# Reading a nanobody interface on a tetratricopeptide repeat protein

The binder covers a mostly helical surface near the N-terminus of a tetratricopeptide repeat protein from Cytophagales. Leucines and aromatic rings lie there among charged side chains.

Target: MNTERIKLLEKFIAEDPDDAFSRYALALELSNDDPNKAVTILLALIKDNPQYVPTYYQVGLLLLDQNRLEEAKIILEQGIKTARLQNEHKAATELKQLFEELD

Starting nanobody: QVKLEESGGGLVQAGGSLRLSCAASGRINSGMIFGWFRQTPGKERELVAAIRAEDGKTHYADSVKGRFTISRDNAKSTVYLQMNSLKPEDTAVYYCAADDVLRPLDYWGPGTQVTVSS

Every structure and effect described here comes from computational prediction, with no measurement of binding. Numbering runs sequentially along each chain rather than following an antibody scheme. Each design alters the parent sequence, meaning the best one so far.

## Design 1

Problem: The binder's V101, in CDR3, nestles against the target's R5, L9, F21 and A25. What does V to E at position 101 do?

Solution: The swap is expected to reduce affinity sharply, and no reliable pose emerges. This largely nonpolar pocket probably cannot accommodate a charge.

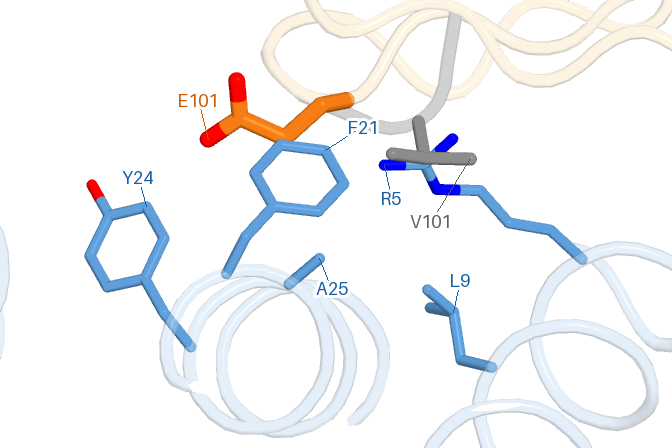
V to E at position 101 beside R5, L9, F21 and A25, with the old side chain gray, the new one orange and target residues blue. Each close-up shows one of several predicted models, with close polar atoms joined by dashes; the text goes by what most predictions agree on, which may be fewer bonds.

## Design 2

Problem: In CDR2, R52 forms a salt bridge with the target's D19, hydrogen-bonds to S22 and leans on F21. How does R to L at position 52 fare?

Solution: A large reduction in affinity is expected, and the binder's placement becomes uncertain. Leucine can supply neither polar bond, which likely explains the loss.

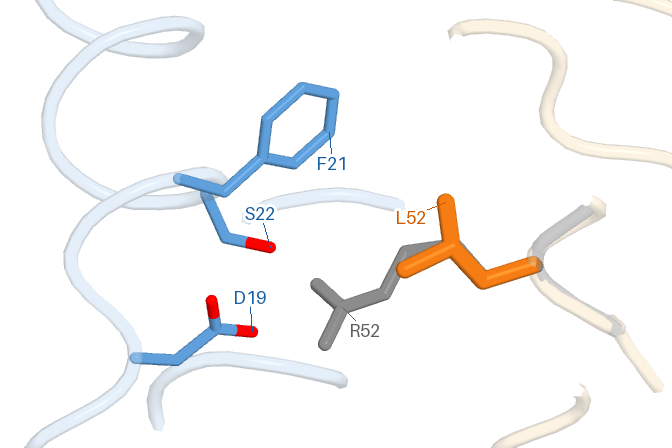
R to L at position 52, overlaid on the parent's pose near D19, F21 and S22.

## Design 3

Problem: L105 in CDR3 only grazes the target's R5. What follows from L to P at position 105?

Solution: Affinity is expected to fall steeply, with no dependable pose. So slight a contact does not explain this, but proline may distort the loop's backbone.

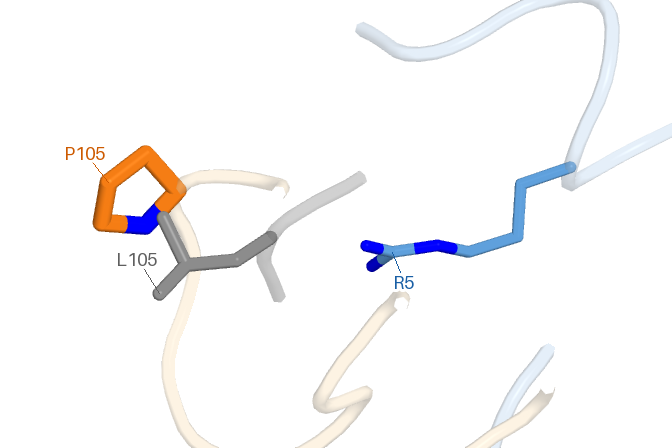
L to P at position 105, near the target's R5.

## Design 4

Problem: E54 in CDR2 just brushes the target's F21. What is the effect of E to I at position 54?

Solution: This is expected to enhance affinity, and the design becomes the parent sequence. I54 packs against F21, while the binder's R52 loses that contact. A hydrocarbon side chain plausibly suits the ring better than a carboxylate.

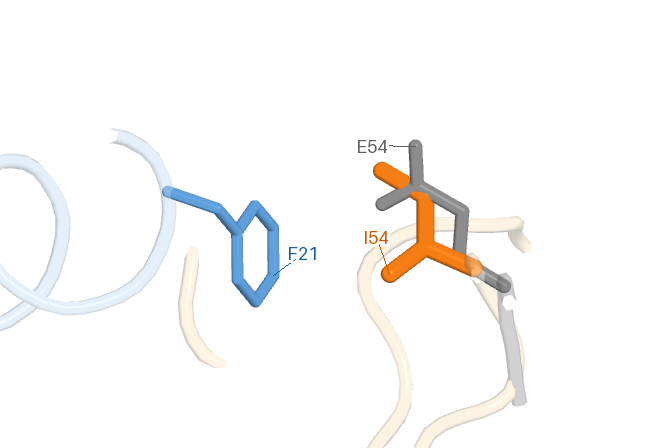
E to I at position 54, beside the target's F21.

## Design 5

Problem: R52 now touches the target's F12 while bonding to D19 and S22. D99 in CDR3 forms a salt bridge with the target's R5. What happens with R to Y at position 52 and D to T at position 99?

Solution: The pair is expected to reduce affinity greatly and leaves the pose unresolved. Both swaps remove a charge partner, and this design cannot separate their effects.

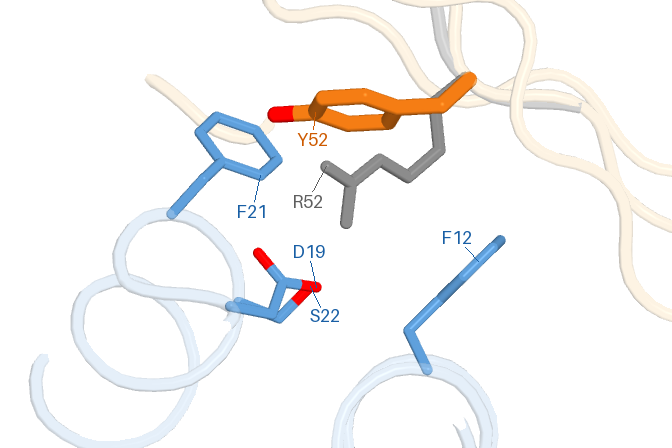
R to Y at position 52, overlaid on the parent's pose near F12, D19, F21 and S22.

## Design 6

Problem: In CDR3, P104 rests on the target's R5 and D106 hydrogen-bonds to N2. How do P to L at position 104 and D to S at position 106 perform together?

Solution: Enhanced affinity is expected, so both enter the parent sequence. L104 packs against the target's R5, L28 and E29, and its backbone hydrogen-bonds to R5. S106 only skims N2 and R5, and the binder's L102 loses contact with A25. Leucine's wider reach may help, though neither swap is tested alone.

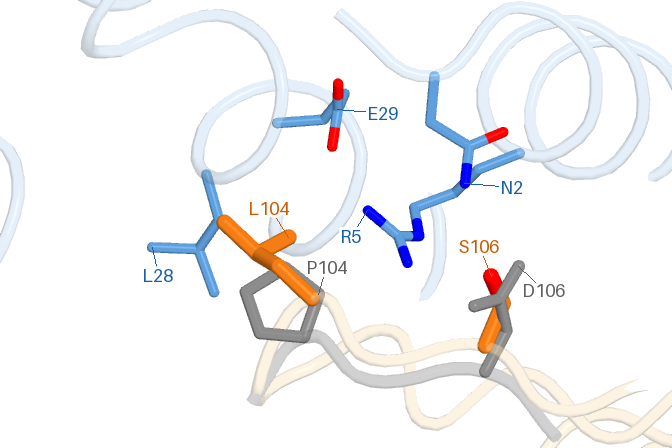
P to L at position 104 and D to S at position 106, with N2, R5, L28 and E29.

## Design 7

Problem: K57 in CDR2 lies against the target's F12 and pairs with D16. What does K to R at position 57 change?

Solution: Expected affinity stays about level, and the parent sequence is kept. R57 preserves both interactions and also packs against D16, amid small shifts elsewhere. Either long, positive side chain seems to serve.

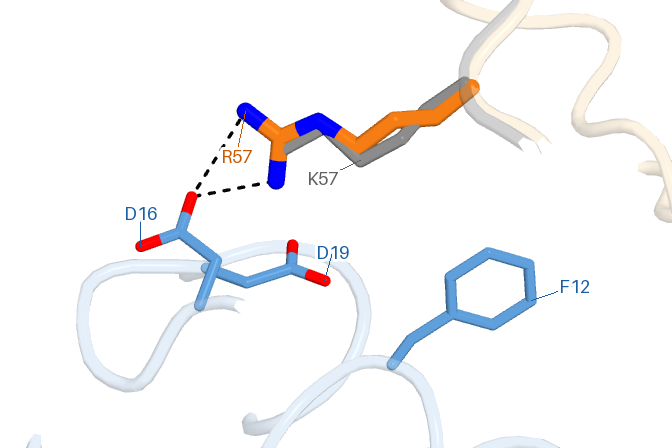
K to R at position 57, near F12, D16 and D19.

## Design 8

Problem: R52 contacts the target's F12, D19, F21 and S22, while S106 lightly meets N2 and R5. What comes of R to N at position 52 with S to N at position 106?

Solution: Expected affinity drops heavily, and no trustworthy pose is found. Short, neutral asparagine cannot replace the salt bridge to D19, although the second swap may also contribute.

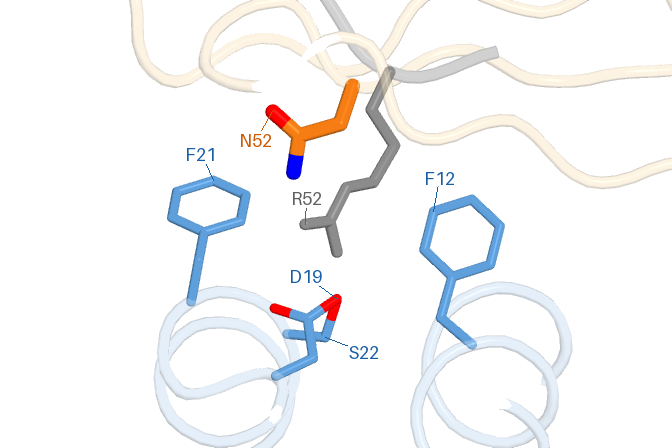
R to N at position 52, with F12, D19, F21 and S22.

## Design 9

Problem: R52 holds those same contacts, and L102 in CDR3 sits against the target's F21 and Y24. What about R to A at position 52 with L to Y at position 102?

Solution: Together they are expected to reduce affinity severely. The binder shifts: A52 scarcely reaches F12, Y102 finds no stable partner, and V101 and L104 stop packing on the target's R5. Losing arginine may be enough, so tyrosine's share is unknown.

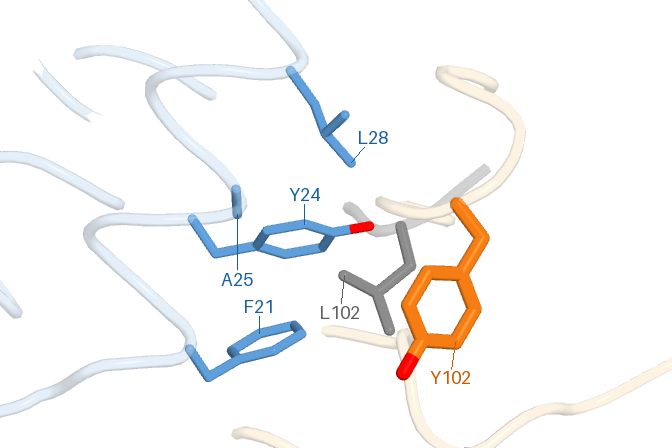
L to Y at position 102, near F21, Y24, A25 and L28.

## Design 10

Problem: L104 packs against the target's R5, L28 and E29, with a backbone hydrogen bond to R5. How does L to R at position 104 compare?

Solution: The swap is expected to reduce affinity. R104 keeps the R5 and E29 contacts but trades packing on L28 for a hydrogen bond to its backbone. The nonpolar contact is apparently worth more.

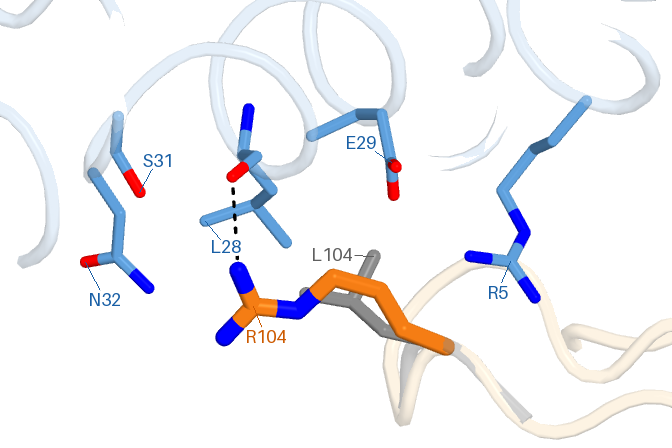
L to R at position 104, beside R5, L28 and E29.

## Design 11

Problem: A50 in CDR2 touches the target's F12. What results from A to Y at position 50?

Solution: A major loss of affinity is expected. Y50 meets the target's L8 instead, and the binder's I33, H59 and D99 lose packing on F12, E15 and R5, respectively. The ring probably crowds a tight space.

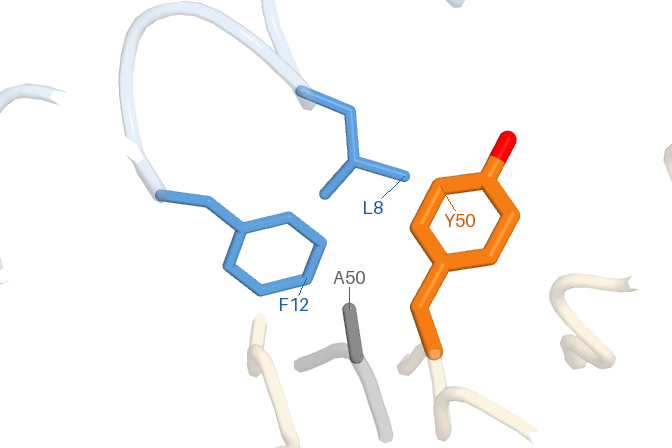
A to Y at position 50, with L8 and F12.

## Design 12

Problem: D99 packs against the target's R5 and forms a salt bridge with it. Where does D to L at position 99 lead?

Solution: It is expected to enhance affinity and joins the parent sequence. L99 still packs on R5, though the binder's L104 no longer does. The binder's L47 gains contact with K11, and A50 with L8. Perhaps the salt bridge did not repay the cost of stripping water from aspartate, whereas leucine suits arginine's hydrocarbon stem.

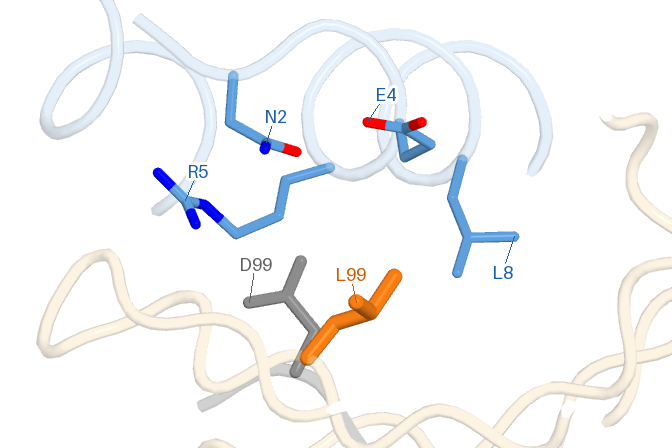
D to L at position 99, near N2, E4, R5 and L8.

## Design 13

Problem: G31 in CDR1 is at the fringe of the target's F21, and S106 now hydrogen-bonds to R5. What do G to R at position 31 and S to G at position 106 do?

Solution: The combination is expected to reduce affinity substantially. R31 hardly touches F21, and G106 loses the hydrogen bond. The binder's L102 gains A25 and L28, but I54 leaves F21 and L47 leaves K11. Either swap could be responsible.

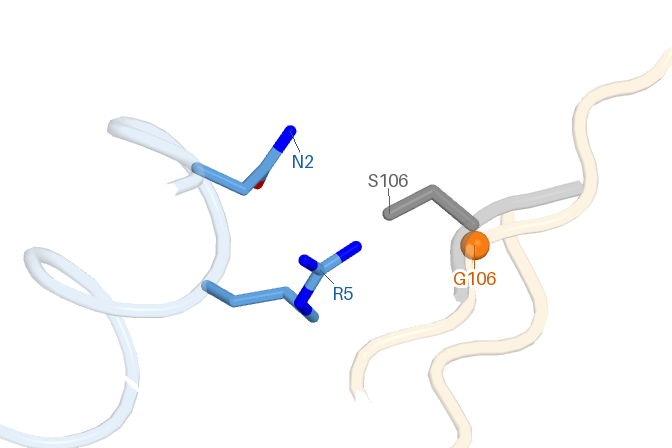
S to G at position 106, beside N2 and R5.

## Design 14

Problem: V101 sits among the target's R5, L9, F21 and A25, while L104 lies on L28 and E29 and bonds to R5 through its backbone. How do V to R at position 101 and L to I at position 104 fare?

Solution: Affinity is expected to plunge, and the pose is unreliable. As in design 1, a charge at 101 is the likely culprit, but isoleucine's effect is not isolated.

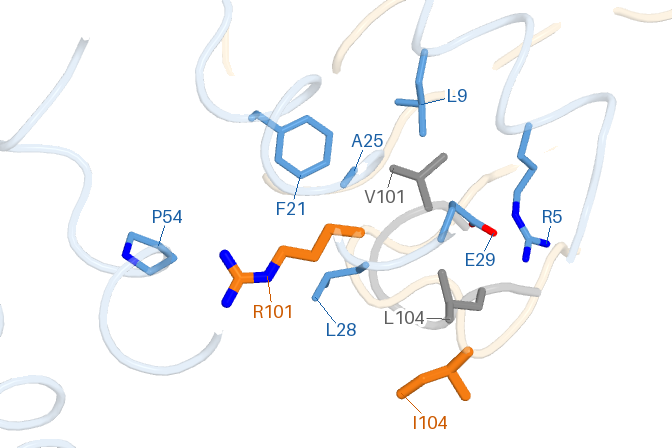
V to R at position 101 and L to I at position 104, with R5, L9, F21, A25, L28 and E29.

## Design 15

Problem: R52 touches the target's F12 and bonds to D19 and S22. What does R to Y at position 52 do alone?

Solution: A large reduction is again expected in affinity. Y52 packs on F12 and F21 and keeps the S22 hydrogen bond. The binder's K57 takes over the D19 salt bridge, while I54 loses F21. Arginine's own pairing with D19 seems hard to replace.

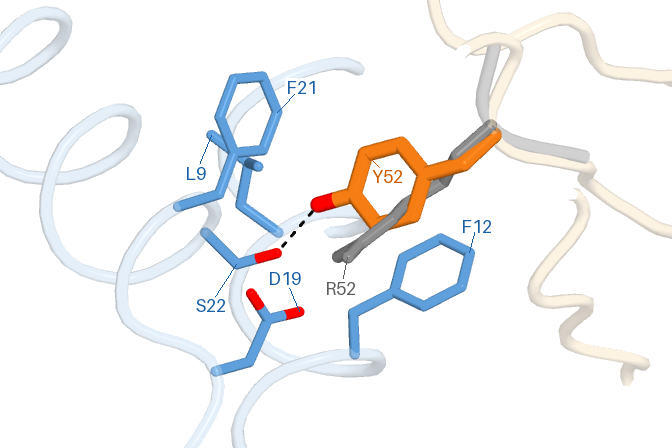
R to Y at position 52, near F12, D19, F21 and S22.

## Design 16

Problem: L104 rests on the target's L28 and E29, its backbone bonded to R5. What is the effect of L to W at position 104?

Solution: Tryptophan is expected to reduce affinity markedly. It packs on L28 and E29 and hydrogen-bonds to L28's backbone, but the bond to R5 disappears. Its bulk may push the loop out of place.

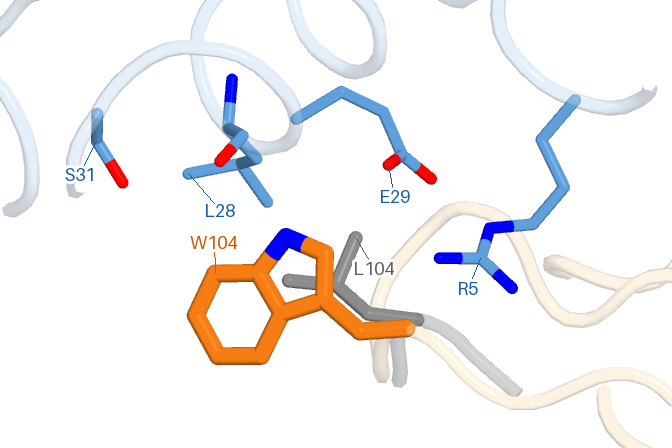
L to W at position 104, beside R5, L28 and E29.

## What this target wants

Design 12 is the best overall, with a confidently modelled interface and much higher expected affinity than the start. It carries E to I at position 54, D to L at position 99, P to L at position 104 and D to S at position 106.

Final sequence: QVKLEESGGGLVQAGGSLRLSCAASGRINSGMIFGWFRQTPGKERELVAAIRAIDGKTHYADSVKGRFTISRDNAKSTVYLQMNSLKPEDTAVYYCAALDVLRLLSYWGPGTQVTVSS

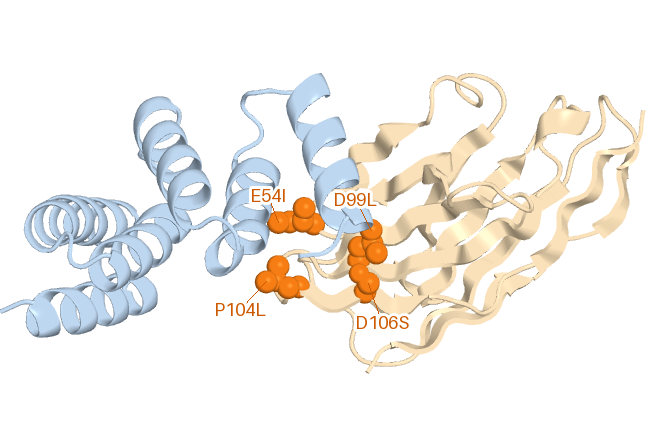
The final complex, with the target pale blue, the binder pale orange and side chains that differ from the start as orange spheres.

In CDR2, the predictions favor arginine at 52 for the target's D19 and S22, isoleucine at 54 against F21, and small alanine at 50 beside L8 and F12. Lysine or arginine at 57 can pair with D16.

In CDR3, they favor nonpolar side chains of moderate size: leucine at 99 against the target's R5, valine at 101 by L9, F21 and A25, and leucine at 104 on L28 and E29. The binder's L102 covers F21 and Y24 and its S106 bonds to R5, though neither position is varied alone. Its I33, F37, L47, H59 and W108 line the target's first helix and remain untested.

The predictions disfavor replacing arginine at 52, a charge at 101, arginine at 104, large rings at 50 or 104, and proline at 105.